The target is a DUF3293 domain-containing protein from Acetobacteraceae, possibly a single domain of it.

Target sequence: MTSPLVAAYRRSTYEAAGAAARIGRRSAAVDALLARLGVWEGGFVTAWNPYSRPMPRGWNDRMLARLRETARRLPLVEGKGGAKGWQERHLLVGGDPRRIAVLAHRFRQVAIVAVRRGQAARLVMLRPQCPSGNRSSDLNRL

Starting minibinder sequence: MSEEDPRFFIAMLAYFLENGMYDEMRSFAGAFSDEDWDDLFGSMSDEEQDELEDIMFALFDKEAEQ

Backbone model:
Amino acid sequence: MTSPLVAAYRRSTYEAAGAAARIGRRSAAVDALLARLGVWEGGFVTAWNPYSRPMPRGWNDRMLARLRETARRLPLVEGKGGAKGWQERHLLVGGDPRRIAVLAHRFRQVAIVAVRRGQAARLVMLRPQCPSGNRSSDLNRL
Amino acid sequence: MSEEDPRFFIAMLAYFLENGMYDEMRSFAGAFSDEDWDDLFGSMSDEEQDELEDIMFALFDKEAEQ
């Protein structure tokens, strides 16, 4: 299940304020946006569709508003992420991607797209996909 | 649903959660249009909205464990 999710993330484009990011690619526009926000790094994060399960627009937009309020003391820009045929509203939040990941996890997101000036955008999974080392399903982690 | 009492909506979701009826919960919530959700949130107190959020995330967490 999570392998199709990773593929979907990798096919997607993430945008904010006219700057676009794709996993594995550098973007001068994203670098410039981060600099304008006064930060060295950040992440694209959403609150839409917890655990990647489709939800109604009204629920999704309310959760994004909650995310925006929770992150209000961080630099942020409205954005979106998606591919042809579908999109999710996102925020580009400036700051440490580890803290952005904690925020995303609170809203039951399974990944963020981390960005840093001068570097390729990278996918940060918030929980393991298909645990690779355990033959039994007895995982004692939360 | 013509009922304006957000407590009924919250009670139905709590019932689904307690009884492990996750598909029914998704169908119930999914039948609400964007306008229905806007009306619902507009009629809720802050405490009711927090309660709804907690219930929904608990349902999502339970579903994700499967």

All structures and binding effects described here are computed, and however plausible, they are not measurements.

The first variant combines Arg26→Trp and Trp37→Met. In the starting binder, Arg26 lies near the like-charged target Arg53, and Trp37 rests on target Pro56 and Trp59. The pair is predicted to impair binding, so the starting sequence remains the working design. The variant cannot be placed reliably on the target. Losing the broad indole at position 37 may outweigh any relief of charge repulsion, although the two effects are not separated.

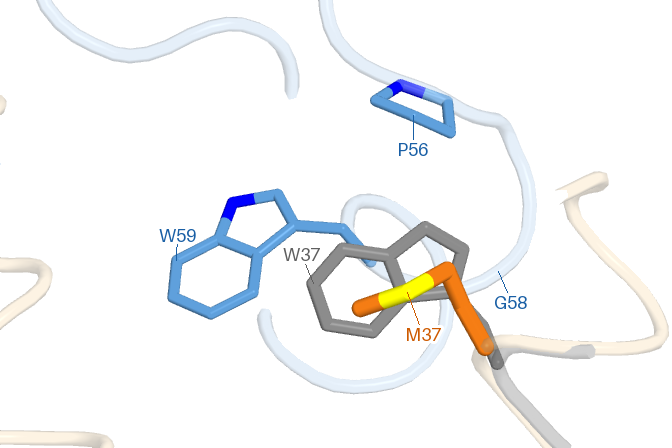
Trp37→Met near target Pro56, Gly58 and Trp59, with the variant laid onto the earlier pose; the old side chain is gray, the new one orange and the target residues blue. The close-ups each come from a single predicted structure, whose polar contacts are dashed; the discussion ignores those that don't recur across predictions.

Met56→Leu changes a residue in the binder's fourth helix that lies against target Trp59. Predicted affinity decreases, and methionine stays. No dependable binding geometry emerges. Both side chains are hydrophobic, but the flexible, unbranched methionine may follow the face of the indole more closely than leucine can.

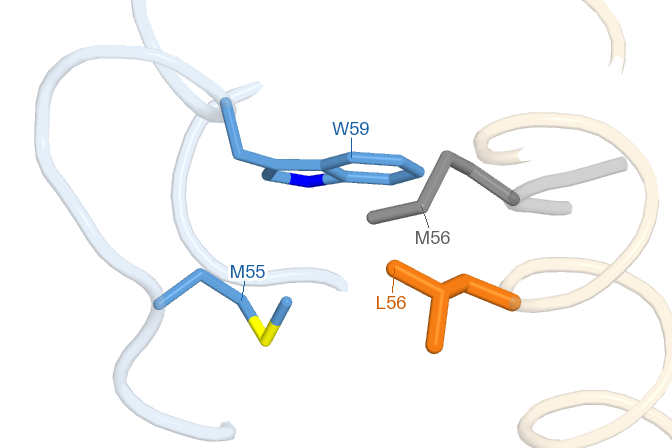
Met56→Leu beside target Met55 and Trp59.

Phe41→Leu and Asp61→Tyr are tested together. Binder Phe41 contacts target Trp59 and Arg62, while Asp61 hydrogen-bonds to target Tyr51 and forms a salt bridge with Arg108. This variant is a much poorer predicted binder and is discarded. Its placement is uncertain. Replacing the carboxylate with a bulky, uncharged ring could be costly beside an arginine, but the leucine may also contribute.

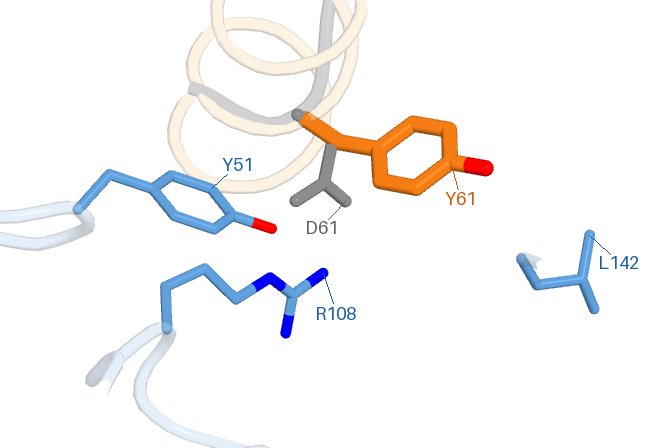
Asp61→Tyr near target Tyr51, Arg108 and Leu142, with the variant laid onto the earlier pose.

Phe60→Ala removes a binder ring that touches target Pro50, Tyr51, Met55 and Trp59. The substitution is predicted to be strongly beneficial and enters the working design. Ala60 retains only the Tyr51 contact, but the binder shifts on the target and its Glu53 now reaches Trp59. Despite its contacts, the phenylalanine may have held the helix away from a better fit against this target loop.

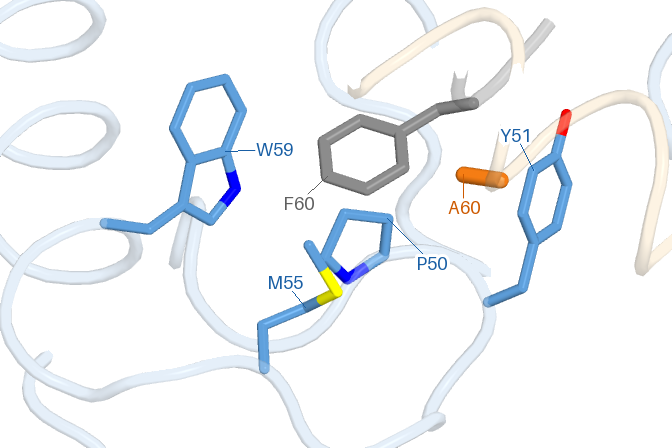
Phe60→Ala among target Pro50, Tyr51, Met55 and Trp59.

The next variant carries Asp34→Trp and Glu65→Tyr. Binder Asp34 lies against target Arg57 and pairs with its charge, and Glu65 touches target Ser132 and hydrogen-bonds to its backbone. Predicted affinity decreases sharply, and neither substitution is kept. The model gives no trustworthy arrangement of the complex. Both changes put aromatic bulk in place of an acid, which probably suits this arginine-rich target poorly.

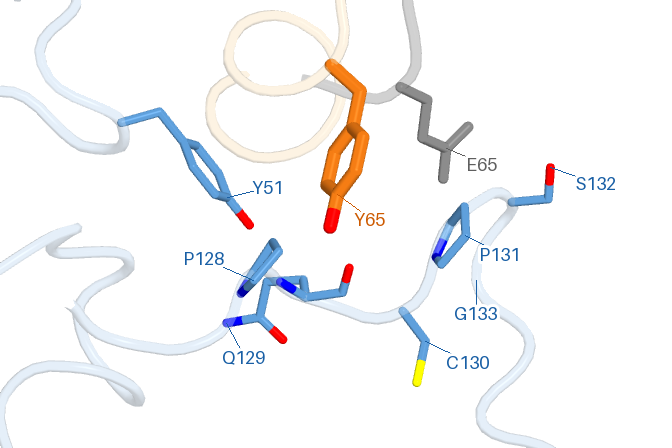
Glu65→Tyr near target Tyr51 and the stretch from Pro128 to Gly133, with the variant laid onto the earlier pose.

Trp37→Ile alters the binder residue that now covers target Pro56, Gly58 and Trp59. It is predicted to be highly damaging, so tryptophan is retained. Again, the binding mode is unresolved. Glycine leaves the start of this target helix open to a flat ring, and neither isoleucine nor the earlier methionine seems able to cover it as tryptophan does.

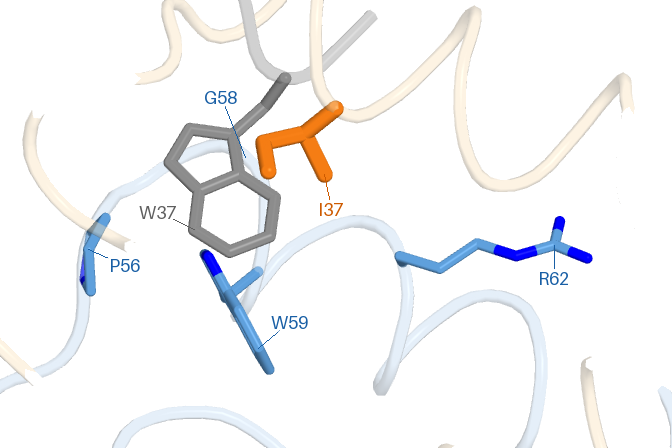
Trp37→Ile beside target Pro56, Gly58, Trp59 and Arg62.

Arg26→Ile is paired with Phe57→Leu. Binder Arg26, still near target Arg53, hydrogen-bonds to the backbone of Pro54, and binder Phe57 contacts target Pro50, Trp59, Met63, Phe107 and Arg108. The combination is predicted to be deleterious and is not adopted. Ile26 meets target Met55 and Pro56 but cannot make the hydrogen bond, and Leu57 falls short of Pro50 and Trp59. The binder shifts, gaining a salt bridge from Asp38 to target Arg62 while Trp37 leaves target Pro56. The new contacts apparently do not compensate for those lost.

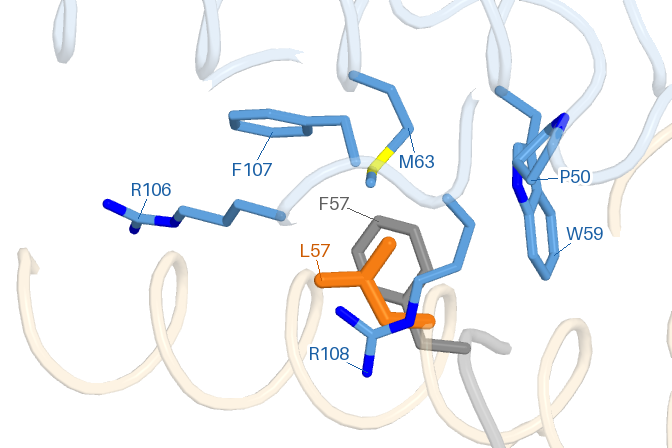
Phe57→Leu among target Pro50, Trp59, Met63, Phe107 and Arg108.

Asp61→Glu lengthens the binder acid that hydrogen-bonds to target Tyr51 and pairs with Arg108. This is predicted to improve binding, and the working design takes the glutamate. Glu61 lies against Tyr51 and forms a salt bridge with target Arg135 instead, while binder Ala60 gains contact with target Pro50 and Arg53. The extra methylene may let the helix settle closer to the loop. The Arg135 bridge does not persist in later models, so it is a doubtful explanation.

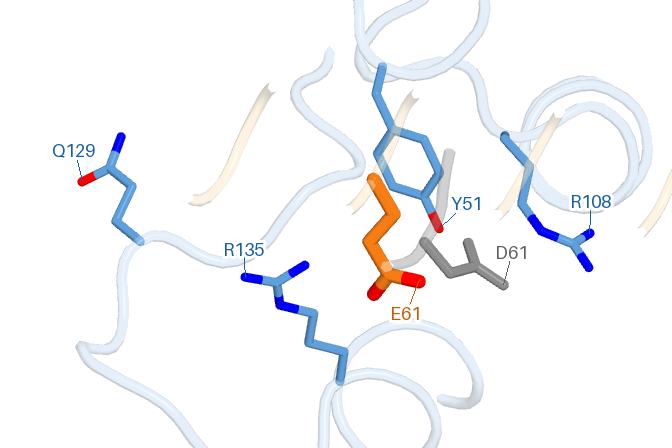
Asp61→Glu near target Tyr51, Arg108, Gln129 and Arg135.

Gly30→Phe and Phe41→Gln are introduced together. Binder Gly30 has no consistent contact with the target, whereas Phe41 rests on target Trp59 and Arg62. The result is a better predicted binder, and both substitutions are carried forward. Phe30 covers target Met55 and Pro56, and binder Leu59 also comes to touch Met55. Gln41 preserves the old contacts and adds a hydrogen bond to the backbone of target Gly58. The added hydrophobic cover, the hydrogen bond or both could account for the gain.

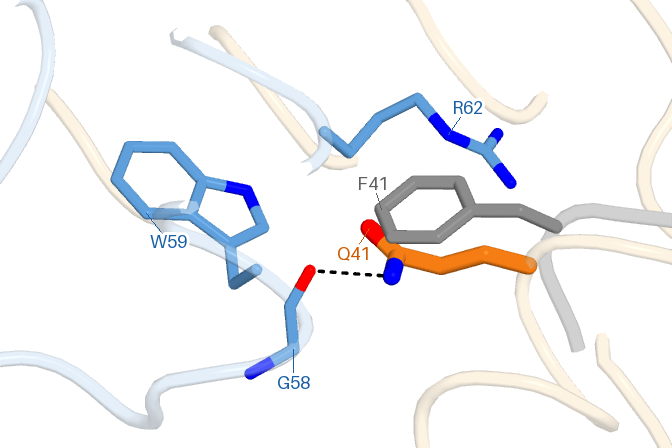
Phe41→Gln beside target Gly58, Trp59 and Arg62.

Another variant combines Phe30→Gln with Glu53→Lys. Binder Phe30 sits on target Met55 and Pro56, and Glu53 touches target Met63 while forming salt bridges with Arg66 and Arg106. The pair is predicted to impair binding severely and is dropped. No reliable complex is obtained. Lysine would bring positive charge toward the arginines, and glutamine would give up the aromatic cover, so either could be responsible.

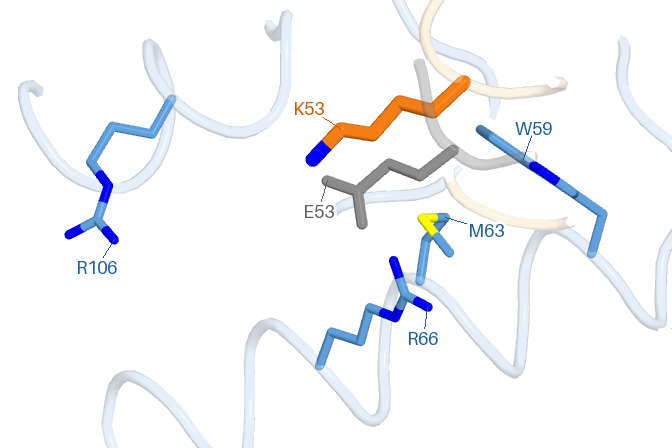
Glu53→Lys near target Trp59, Met63, Arg66 and Arg106.

Arg26→Tyr and Glu53→Tyr replace, respectively, the binder's hydrogen-bond donor to target Pro54 and its acidic partner for target Arg66 and Arg106. A large decrease in predicted affinity follows, leaving the working design unchanged. Tyr26 still bonds to the Pro54 backbone and Tyr53 still touches target Met63, but the salt bridges are gone. Together with the lysine variant, this suggests that binder position 53 needs a negative charge, though neither variant changes it alone.

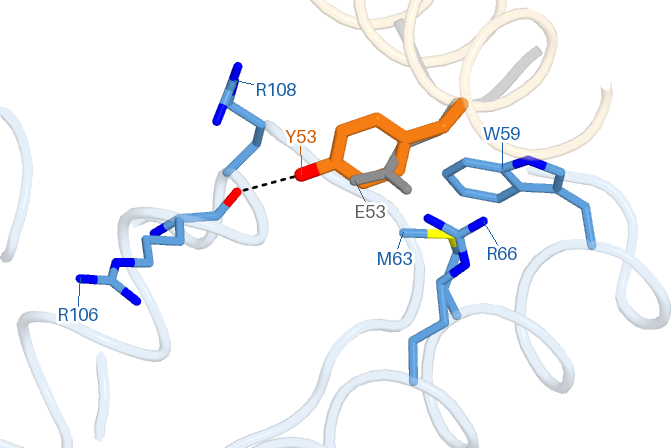
Glu53→Tyr near target Trp59, Met63, Arg66, Arg106 and Arg108.

Met56→Gln accompanies Ala60→Ile. Binder Met56 contacts target Trp59, and Ala60 fits against target Pro50, Tyr51 and Arg53. These substitutions are predicted to be strongly deleterious, and both are rejected. The binder's position cannot be established. A polar amide may be a poor partner for the indole face, and isoleucine returns bulk to a site where removing it was predicted to help.

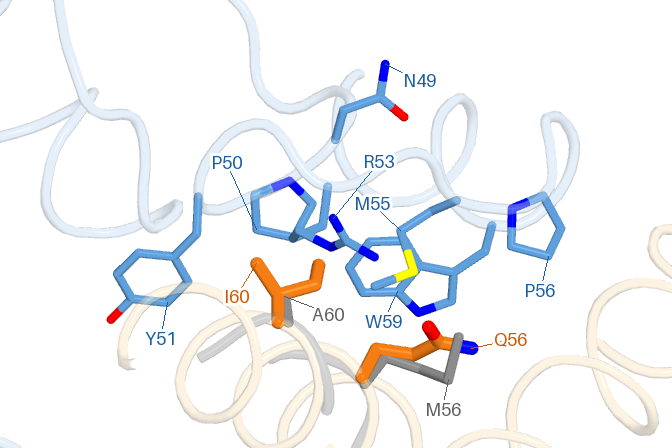
Ala60→Ile and Met56→Gln near target Pro50, Tyr51, Arg53, Met55 and Trp59, with the variant laid onto the earlier pose.

In the variant with Gln41→His and Ala64→Asp, the outgoing glutamine bonds to the target Gly58 backbone and touches Trp59 and Arg62, while the alanine only grazes target Tyr51 and Arg53. Predicted affinity decreases, and the variant is set aside. His41 keeps only the Arg62 contact. Asp64 lies against Tyr51 and forms a salt bridge with target Arg127, which may be too little to offset the losses at position 41.

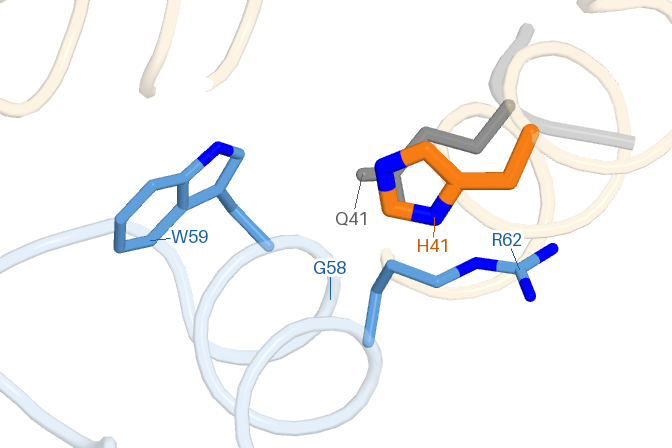
Gln41→His beside target Gly58, Trp59 and Arg62.

Phe57→His changes the binder ring lodged among target Pro50, Trp59, Phe107 and Arg108. It is predicted to be neutral, and the working design keeps phenylalanine. His57 touches the same residues. Since the earlier leucine lost some of these contacts, a flat ring may matter more here than hydrophobicity alone.

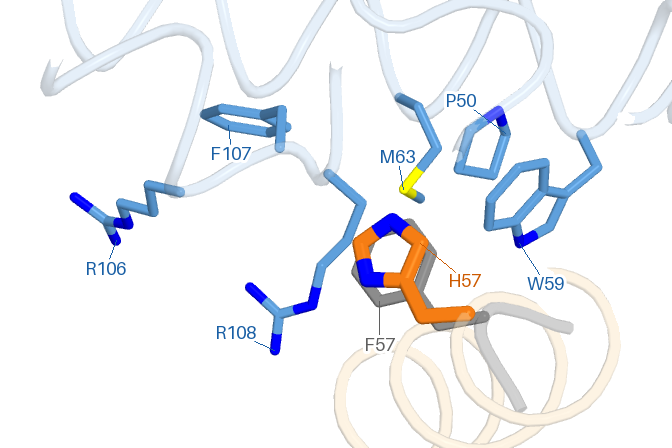
Phe57→His among target Pro50, Trp59, Met63, Phe107 and Arg108.

Ala60→Ile is now paired with Glu61→Ala. Binder Ala60 contacts target Pro50, Tyr51 and Arg53, and Glu61 rests on Tyr51. This variant is a poorer predicted binder and is not retained. Ile60 keeps the alanine's contacts and also reaches target Met55, but binder Leu59 loses its hold on that methionine. Ala61 still touches Tyr51. Crowding at position 60 would agree with the earlier variants, although loss of the acid could also matter.

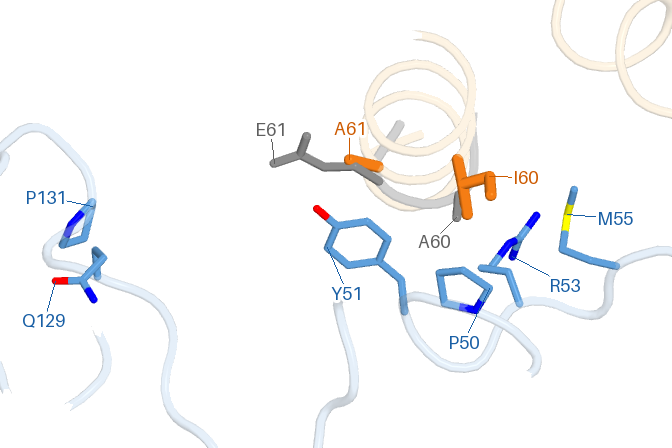
Ala60→Ile and Glu61→Ala near target Pro50, Tyr51, Arg53 and Met55.

Leu59→Phe and Ala64→Phe enlarge binder residues that respectively contact target Met55 and brush target Tyr51 and Arg53. The pair is predicted to be tolerated, with little change in binding, and is not carried forward. Phe59 stays on Met55, Phe64 leans on Tyr51, and binder Phe30 extends to target Pro54. These sites appear to have room for rings without clearly profiting from them.

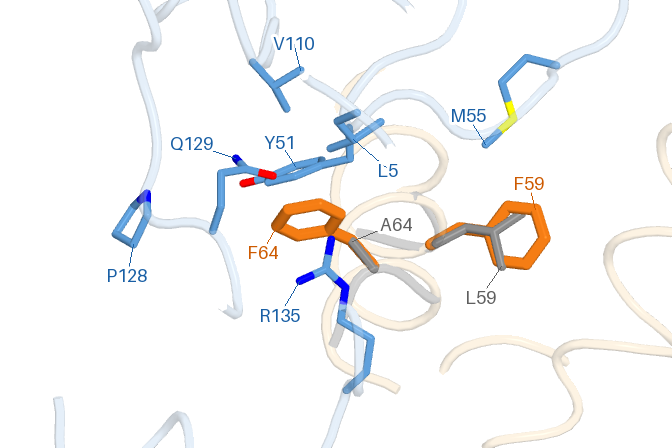
Ala64→Phe and Leu59→Phe near target Tyr51, Met55, Pro128 and Gln129, with the earlier binder laid onto the new pose.

Gln49→Leu is combined with Glu53→Asp. Binder Gln49 hydrogen-bonds to target Arg62, and Glu53 contacts target Met63 and pairs with Arg66 and Arg106. The combination is predicted to be advantageous and becomes the working design. Asp53 hydrogen-bonds to target Trp59, still touches Met63, and forms salt bridges with Arg62 and Arg66. Leu49 lies along Arg62, which gains a hydrogen bond from binder Gln41, while binder Asp50 loses its bridge to Arg66. The shorter acid may fit this helix face better, but the leucine's contribution cannot be separated from it.

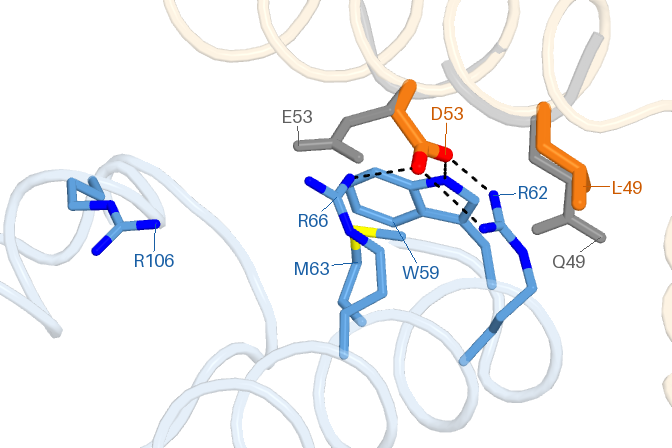
Glu53→Asp and Gln49→Leu near target Trp59, Arg62, Met63, Arg66 and Arg106.

Phe30→Tyr adds a hydroxyl to the binder ring that covers target Pro54, Met55 and Pro56. Predicted affinity is essentially unchanged, so phenylalanine remains. Tyr30 hydrogen-bonds to the Met55 backbone and stays on Met55 and Pro56, but no longer touches Pro54. The new bond may merely repay the cost of removing water from the hydroxyl.

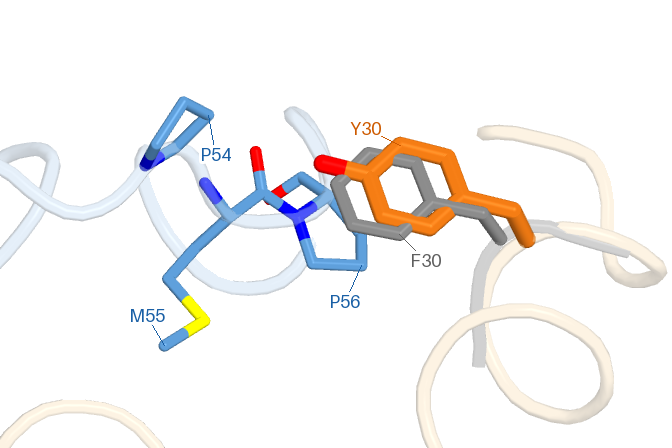
Phe30→Tyr beside target Pro54, Met55 and Pro56.

The best design overall carries Gly30→Phe, Phe41→Gln, Gln49→Leu, Glu53→Asp, Phe60→Ala and Asp61→Glu. It is a far better predicted binder than the starting sequence, and its interface is modelled with confidence.

Final minibinder sequence: MSEEDPRFFIAMLAYFLENGMYDEMRSFAFAFSDEDWDDLQGSMSDEELDELDDIMFALAEKEAEQ

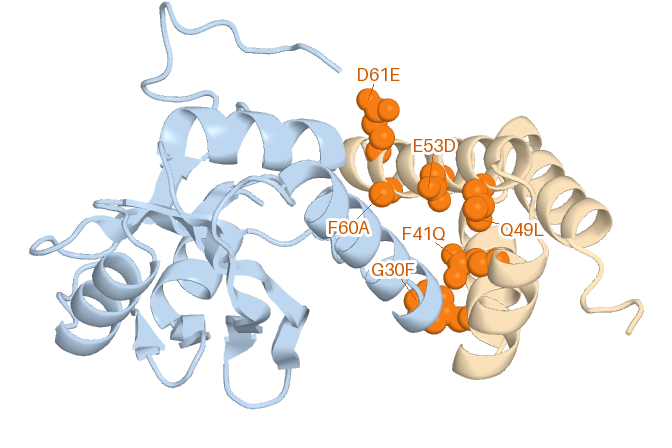
The whole final complex, with the target in pale blue, the binder in pale orange and the side chains that differ from the start as orange spheres.

The predictions favor a binder that encloses target Trp59 and follows the loop from Pro50 to Pro56. Binder position 37 prefers tryptophan, over target Pro56, Gly58 and Trp59, and position 56 prefers methionine. Position 57 accepts a flat ring, phenylalanine or histidine, reaching toward target Phe107 and Arg108. Position 60 is best kept small, with alanine against target Pro50, Tyr51 and Arg53, and position 61 does better with glutamate than aspartate beside Tyr51.

Evidence from paired substitutions is less direct. It favors an aromatic ring at binder position 30, over target Met55 and Pro56, and glutamine at 41, bonding to target Gly58 and Arg62. It also favors leucine at 49 with aspartate at 53, where the acid engages target Trp59, Arg62 and Arg66. Binder Asp34, opposite target Arg57, and Arg26, bonded to the target Pro54 backbone, appear worth keeping, while positions 59 and 64 seem permissive.

The predictions argue against bulk at binder position 60, smaller aliphatic side chains at 37, leucine or glutamine at 56, and loss or reversal of the negative charge at 53. On this target, an added contact or salt bridge does not by itself imply higher predicted affinity.